The target is the HTH-type transcriptional activator AllS from Gammaproteobacteria, possibly a single domain of it: MKANSDELITFVTVVENGSFSRAAERLGQANSVVSRTVKKLENKLGVTLLNRTTRQISLTQEGKTISARCKRC

The starting binder is a nanobody (VHH) of 125 residues: QVQLVESGGGSVQAGGSLRLSCAASGQTSSILGYGWFRQAPGKEREGVAALTTIFRTPYYADSVKGRFTVSLDNAKNTVYLQMNSLKPEDTALYYCAAQTGITEDKLKAEYYQYWGQGTQVTVSA

Folding the sequences together gives this model.
């Protein structure tokens, strides 16, 4: 199953902005839509890309790899 | 664990330039951002510049925009701060810092887990 460009752009926007809320604001979407879109991408790829804590978002190795491949998205 | 060692500080006249270096060692693959901070005597530490490691997106304090440039040599695990058009108010102890997470504010010291010992920059009139 292939990731589509909207899902990849959503993921990259979260990584770049450091939060789901700021990514949602920038994309003009609800926070829940951004969260579900990232989850949908993870499900399609069969891997976890990021984890949330109370203070920050950490990237898994797979999240780093996909982010690096998509920096020209 | 990550270790950070700054170098390149010194004295320069106003209008001059300096380039700071920060060599990172240890578990450097865990680093998702670098920051430069400074503290002048009697003032609070402030964020100066930051760079994300994946996208290499730079962030600058308003007081240094257009004069300072942050960059990263990934092969050497070394981050740089090129400081041009220096002013006496840039005089401070400059710290390199590293974070292992992604945060909204790249210039907020509390989001950085690893710190260098600092390098002094002195700009005379």
């Amino acid at each position: 199953m292939k990731a589509n460009s909207d899902e990849l752009i959503t993921f990259v926007t979260v990584v770049e902005n450091g939060s789901f809320s700021r990514a949602a604001e920038r994309l003009g979407q609800a926070n829940s839509v951004v969260s579900r879109t990232v989850k949908k991408l993870e499900n399609k790829l069969g891997v976890t890309l990021l984890n949330r804590t109370t203070r920050q978002i950490s990237l898994t190795q797979e999240g780093k790899t996909i982010s690096a491949r998509c920096k020209r998205c | 664990q990550v270790q950070l060692v700054e170098s390149g500080g010194g004295s320069v006249q106003a209008g001059g330039s300096l380039r700071l270096s920060c060599a990172a060692s240890g578990q450097t693959s865990s680093i998702l951002g670098y920051g430069w901070f400074r503290q002048a005597p009697g003032k609070e530490r402030e964020g100066v510049a930051a760079l994300t490691t994946i996208f290499r997106t730079p962030y600058y304090a308003d007081s240094v925009k257009g004069r300072f440039t942050v960059s990263l040599d990934n092969a050497k695990n070394t981050v740089y701060l090129q400081m041009n058009s220096l002013k006496p108010e840039d005089t401070a102890l400059y710290y390199c810092a590293a974070q292992t997470g992604i945060t909204e504010d790249k210039l907020k010291a509390e989001y950085y887990q690893y710190w260098g010992q600092g390098t002094q920059v002195t700009v005379s009139a």

All structures and binding outcomes here are computed by a model, and none is measured. Numbering runs sequentially along each chain and follows no antibody scheme. Residues belong to the binder unless marked as the target's.

The site combines a helical surface with a short strand and nearby loops. In the starting design, CDR1 meets target K64, while I54 and F55 of CDR2 cover a helical patch around target V12, V15, E16 and S67. In CDR3, I102 pairs its backbone with target strand residue I57, and E104 forms a hydrogen bond to target S19 and a salt bridge with target R22.

## Candidate 1: Y59W

Y59 in CDR2, which only grazes target E16, becomes a larger aromatic residue. The candidate is less likely to bind than the starting design, by the model. It has no reliable placement on the target, so contacts cannot explain the loss, although the indole may be too bulky for this edge.

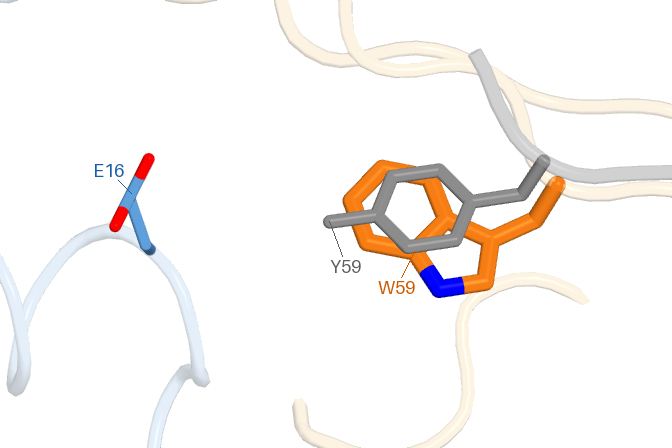
Y59W beside target E16, with the old side chain in gray, the new one in orange and target residues in blue. Throughout, dashed lines are the polar contacts of just the one model drawn; the description keeps to bonds found in a majority of the models.

## Candidate 2: Y111S

This swap removes a CDR3 ring that brushes target R55 and Q56. It is predicted to be tolerated, with no clear gain, and the starting design remains the current lead. S111 makes no lasting target contact, and the backbone of E110 loses its hydrogen bond to target R55. Neither the ring nor that bond seems to contribute much in this pose.

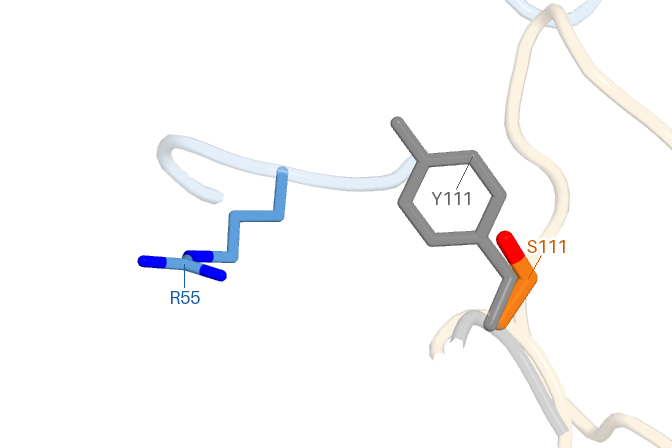
Y111S, shown with target R55.

## Candidate 3: L32F + T103D

L32 in CDR1 rests against target K64, and T103 in CDR3 against target Q56. Enlarging the first and giving the second a negative charge is expected to hurt. The model finds no convincing pose. The ring could crowd the interface, or the carboxylate could lose water without gaining a partner, but the pair does not separate these possibilities.

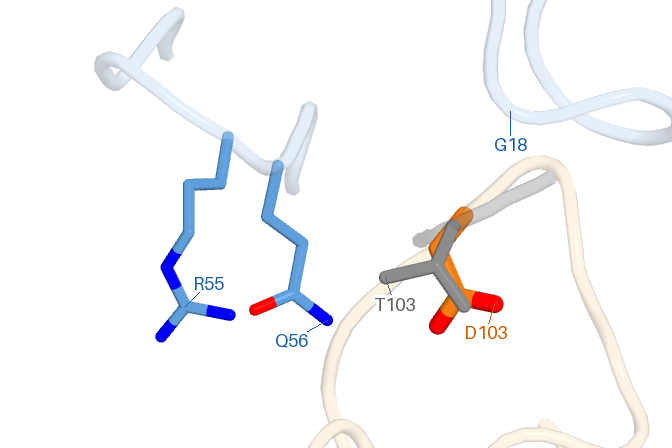
T103D among target G18, R55 and Q56.

## Candidate 4: Y59R + T100V

Arginine replaces Y59 at the fringe of target E16, and valine replaces T100, a CDR3 residue without a persistent target contact. The pair comes out behind in the prediction. Its placement is uncertain, so there is no evidence of the salt bridge that arginine might offer target E16. Either swap could be responsible.

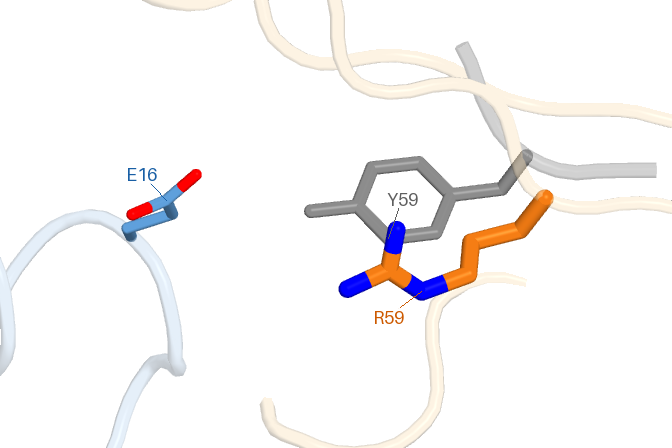
Y59R next to target E16.

## Candidate 5: I54E + Y111V

I54, which lies against target S67, becomes acidic, while Y111 trades its light touch on target R55 and Q56 for a short, branched side chain. Predicted affinity decreases, and no dependable pose emerges. Since position 111 tolerates serine, the charge at 54 is the likelier cause, though this pair does not isolate it.

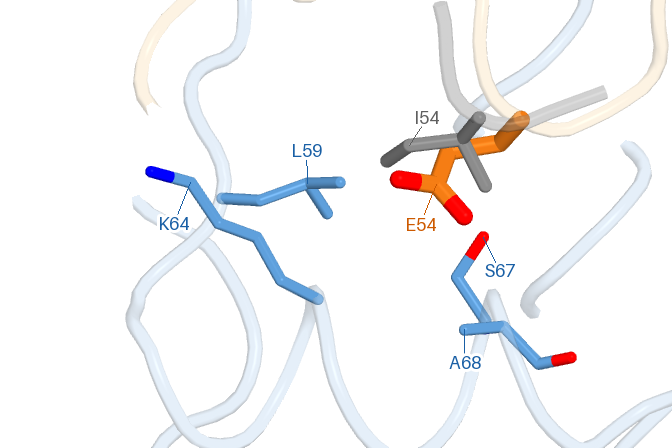
I54E with target L59, K64, S67 and A68.

## Candidate 6: I102L + T103L

Adjacent CDR3 residues both become leucine. I102 contacts target V15, G18 and L59 alongside its backbone bond to target I57, and T103 leans on target Q56. The combination is predicted to be damaging, and the model cannot settle on a bound arrangement. Altered branching at 102 or added bulk at 103 may disturb the fit along the target strand.

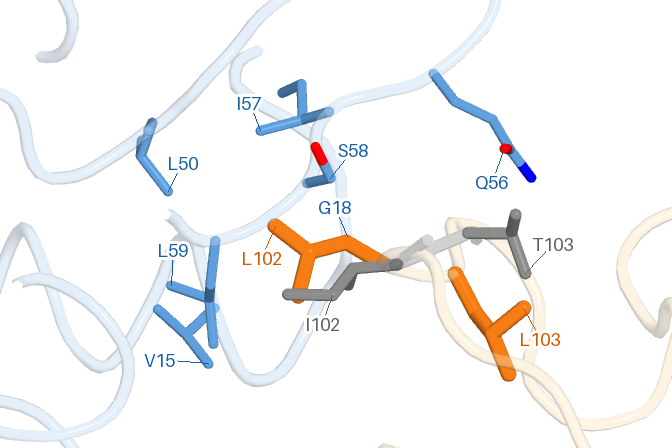
I102L + T103L with target V15, G18, L50 and Q56 through L59.

## Candidate 7: Y111F

Y111, in marginal contact with target R55 and Q56, keeps its ring and loses its hydroxyl. Predicted affinity is about unchanged, and the swap is not kept. F111 settles against target R55, while the E110 backbone bond to that residue disappears. These changes may offset each other, or both may be minor, as the serine result suggests.

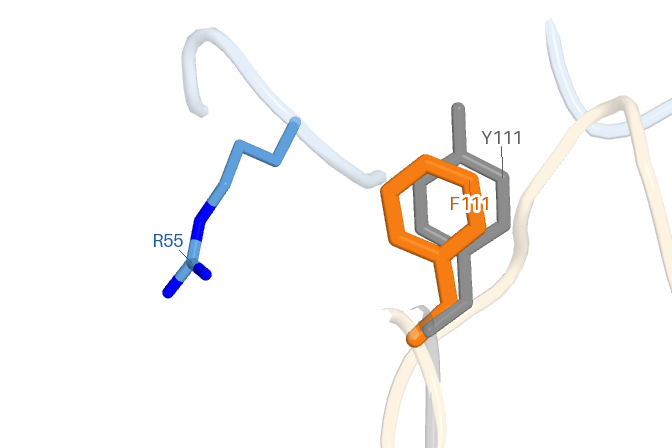
Y111F alongside target R55.

## Candidate 8: E104Q + Q113Y

E104 hydrogen-bonds to target S19 and pairs its charge with target R22, while Q113, also in CDR3, skims target Q56. With glutamine and tyrosine in their places, the model rates the nanobody less likely to bind and gives no trustworthy pose. Glutamine can hydrogen-bond but cannot form a salt bridge, which makes the lost charge a plausible cause. A cost from Q113Y is also possible.

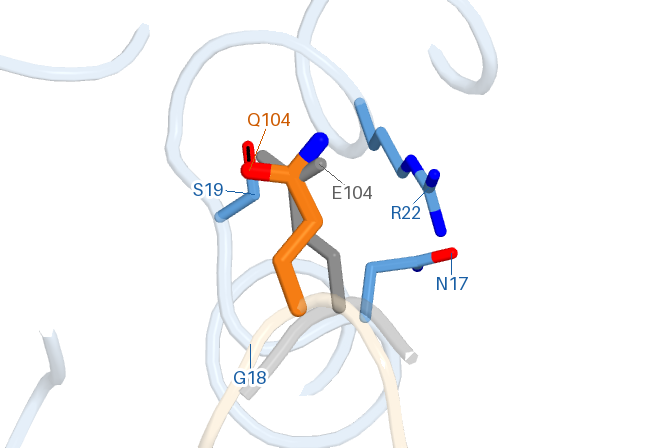
E104Q near target N17, G18, S19 and R22.

## Candidate 9: T57R

T57 in CDR2 has no consistent contact with the target and becomes a long, positively charged residue. The swap is expected to hurt, so the starting design is still the current lead. Without a reliable pose, the contacts leave this result unexplained.

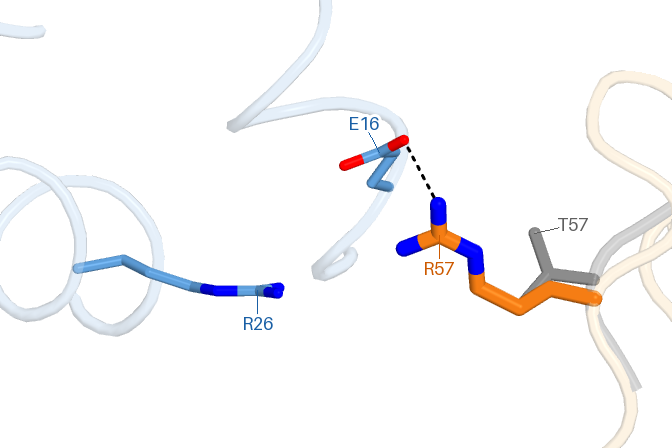
T57R, shown with target E16 and R26.

## Candidate 10: G101A + I102M

G101 in CDR3, which lightly touches target Q56 and I57, gains a methyl group. Its neighbour I102, lying against target V15, G18 and L59, becomes an unbranched methionine. The pair comes out far ahead in the prediction and becomes the current lead.

A101 rests on target Q56 and S58. M102 keeps the contacts with target V15 and G18 and the backbone bond to target I57, but leaves target L59. The whole pose shifts: S30 hydrogen-bonds to target K64, L32 reaches target V15, and T52 hydrogen-bonds to target E16. Meanwhile I54 loses target S67, and F55 loses target V15 and K71.

Alanine may restrain the loop while flexible methionine lets it seat differently. Neither swap is tested alone, so the credit belongs to the pair.

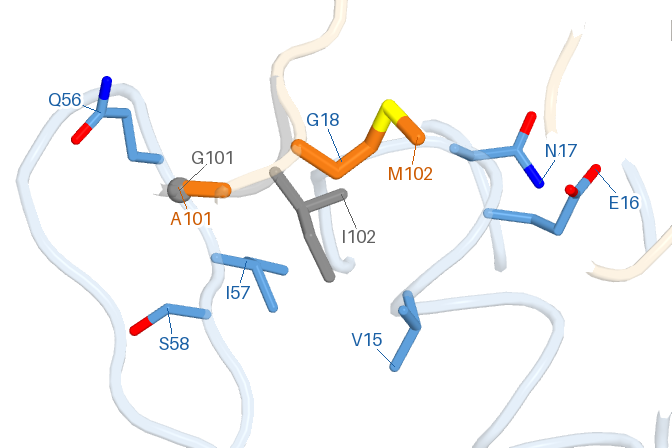
G101A + I102M with target V15 through G18 and Q56 through S58.

## Candidate 11: I54E

In the shifted pose, I54 contacts target V15, E16 and K71, and its backbone hydrogen-bonds to target E16. Glutamate, now introduced alone, is predicted to be severely damaging. No credible pose remains. A carboxylate probably suits neither the nonpolar surface of target V15 nor the like charge of target E16, even with target K71 nearby.

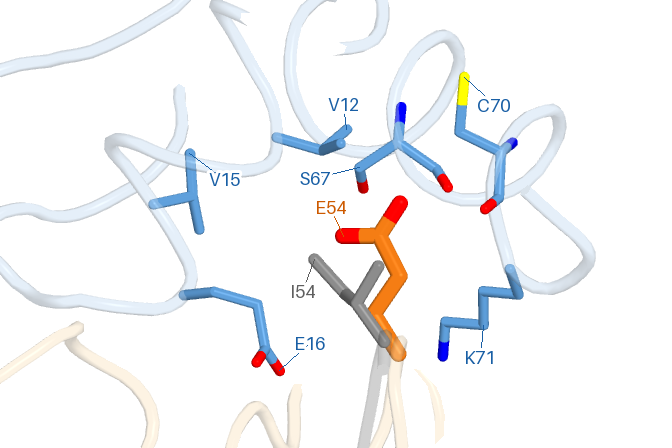
I54E laid onto the earlier design's pose, with target V12, V15, E16, S67, C70 and K71.

## Candidate 12: I54L

The same isoleucine, against target V15, E16 and K71, now becomes its isomer leucine. Predicted affinity increases, and the swap joins G101A + I102M in the current lead. L54 contacts target V12, V15 and S67. Moving the branch point outward seems to fit the nonpolar side chain better to these helical valines, a reading consistent with the poor result for glutamate.

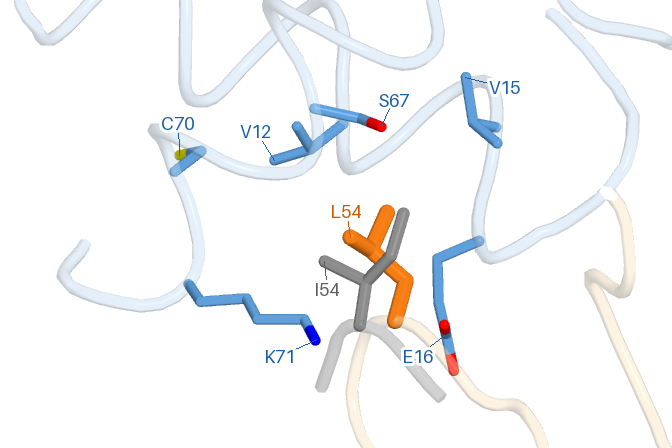
I54L among target V12, V15, E16, S67, C70 and K71.

## Candidate 13: T103S

T103, resting on target Q56, loses its methyl group and keeps its hydroxyl. This is expected to help, and the swap is carried forward.

S103 itself only brushes target N17, G18, R55 and Q56. Elsewhere, the A101 backbone gains a hydrogen bond to target Q56, M102 meets target E16, and F55 reaches target C73, although L54 loses target S67. The smaller residue may allow its neighbours to seat more closely.

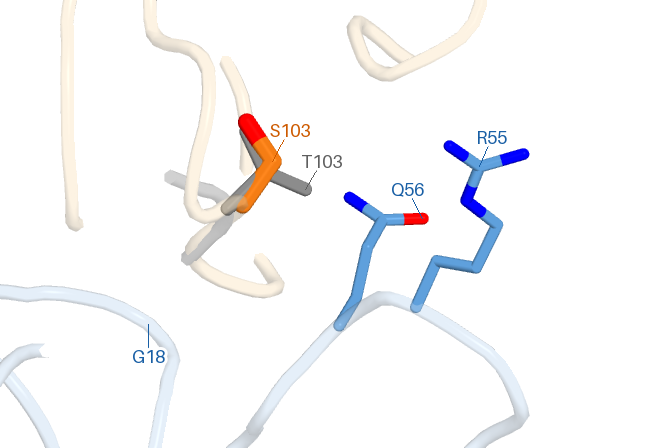
T103S beside target G18, R55 and Q56.

## Candidate 14: S103Y

Tyrosine replaces the serine that skims target N17, G18, R55 and Q56. Predicted affinity decreases sharply, and the current lead keeps S103.

Y103 lies against target R55 and Q56 and hydrogen-bonds to the latter, and L32 picks up target L59. However, the contacts that A101, M102 and F55 gained with serine all vanish. The ring probably makes its own contacts at the expense of the wider fit.

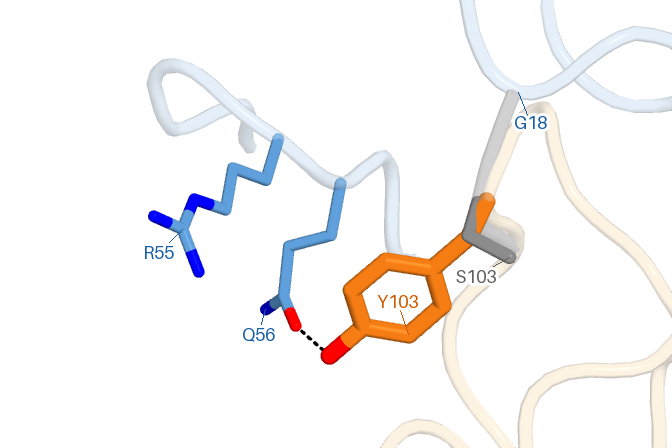
S103Y with target G18, R55 and Q56.

## Candidate 15: L32T + S103N

L32, now against target V15, becomes smaller and more polar. S103, in light contact with the target loops around G18 and Q56, grows into an amide. The candidate falls far behind in the prediction and cannot be placed reliably. Lost nonpolar contact at 32 and crowding at 103 are both plausible, and their shares are unknown.

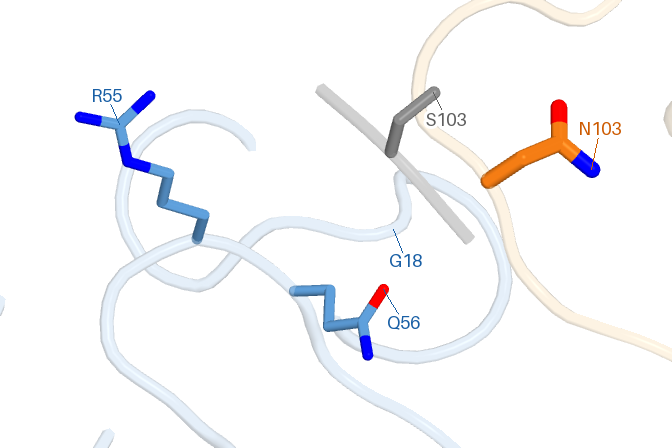
S103N near target G18, R55 and Q56.

## Candidate 16: S30D

S30 in CDR1 hydrogen-bonds to target K64, and aspartate puts a negative charge there. The swap comes out level in the prediction and is not adopted. D30 forms a salt bridge with target K64. The cost of drawing charged groups out of water may cancel any advantage over the original hydrogen bond.

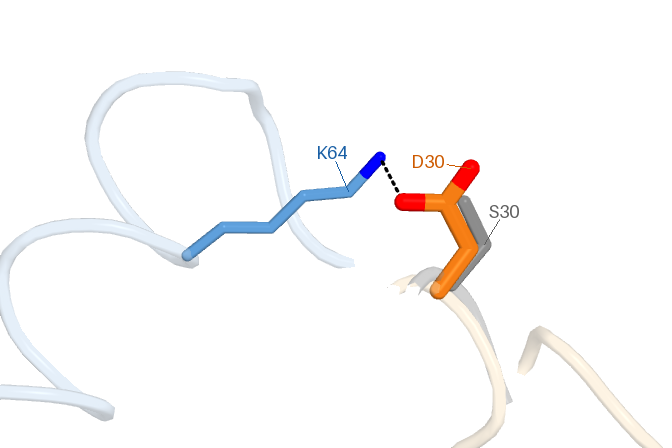
S30D next to target K64.

## Candidate 17: M102N

M102 lies on target E16 and G18 and pairs its backbone with target I57. The shorter, polar asparagine is predicted to be tolerated without clear benefit, so methionine stays. N102 preserves the backbone pairing, still touches target E16, and hydrogen-bonds to the backbone of target V15 and E16. These polar contacts appear to compensate for the lost methionine surface.

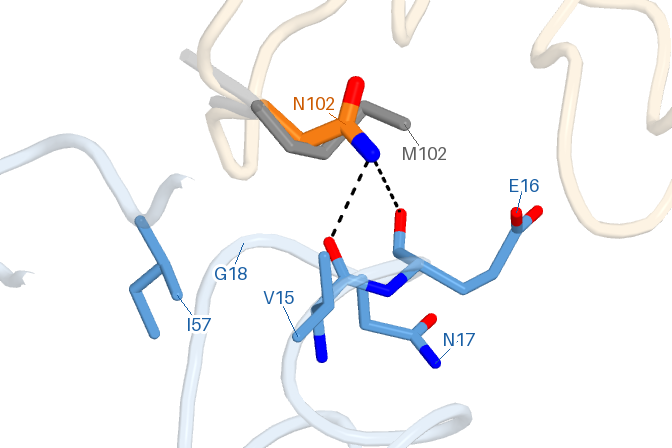
M102N with target V15, E16, N17, G18 and I57.

## Candidate 18: L32D + Y111Q

Aspartate replaces the leucine on target V15. Glutamine replaces Y111, which in the current lead rests on target R55 and Q56 and makes a backbone hydrogen bond to the latter. By the model, this candidate is far less likely to bind, and its pose is unresolved.

A charge beside valine is a likely penalty. Losing the ring could also matter, because the tolerance at 111 was seen in the starting pose, where tyrosine made little contact.

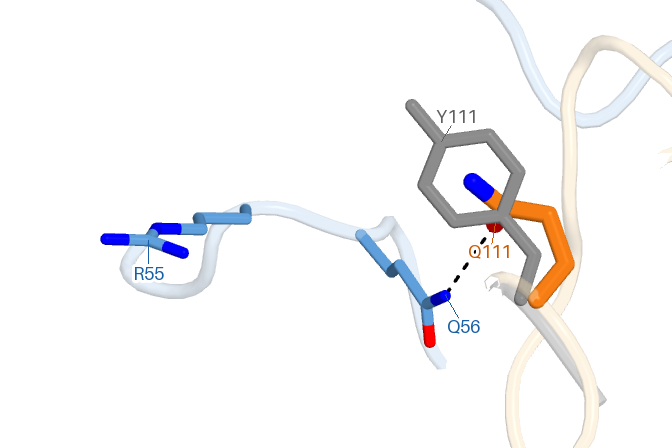
Y111Q beside target R55 and Q56.

## The final design

The best design overall is candidate 13, which carries I54L + G101A + I102M + T103S. It comes out far ahead of the starting design in the prediction, and the model is confident of its interface.

Its sequence is: QVQLVESGGGSVQAGGSLRLSCAASGQTSSILGYGWFRQAPGKEREGVAALTTLFRTPYYADSVKGRFTVSLDNAKNTVYLQMNSLKPEDTALYYCAAQTAMSEDKLKAEYYQYWGQGTQVTVSA

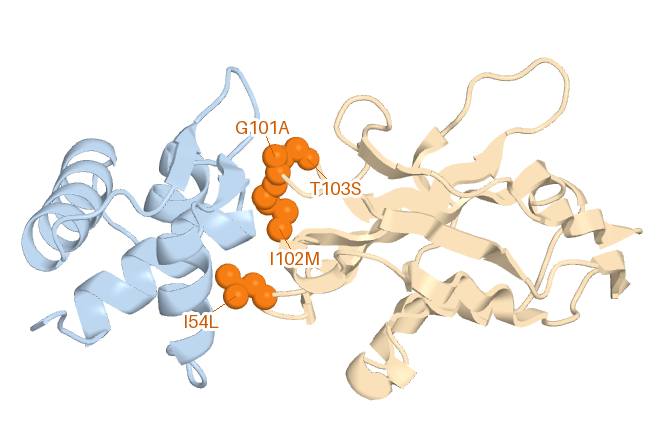
The whole final complex, with the target in pale blue, the binder in pale orange and the side chains that differ from the start as orange spheres.

## What this target wants from a binder

The predictions favor a CDR3 that fits closely along the target strand, with backbone hydrogen bonds from A101 to target Q56 and from position 102 to target I57. Alanine at 101 and methionine at 102 are favored as a pair, and asparagine serves about as well at 102. Position 103 does best small: serine leads threonine, and tyrosine trails serine badly. An acid at 104, facing target S19 and R22, appears worth keeping, as does Y111 against target R55 and Q56, though the evidence for both comes from paired swaps.

On the helical surface, the predictions favor nonpolar side chains around target V12 and V15, supplied by L54, F55 and L32. Leucine at 54 has the most direct support, while F55 is never varied. T52, T57 and the F55 backbone offer hydrogen bonds to target E16, and either serine or aspartate at 30 suits target K64.

The clearest things to avoid, by the model, are an acid at 54 and a large ring at 103. Arginine at 57 and tryptophan at 59 are disfavored in the starting design, and every candidate that replaces L32 falls behind, always with a second swap present. An added contact or salt bridge is not enough in itself: the predictions favor side chains that let the neighbouring residues keep their fit.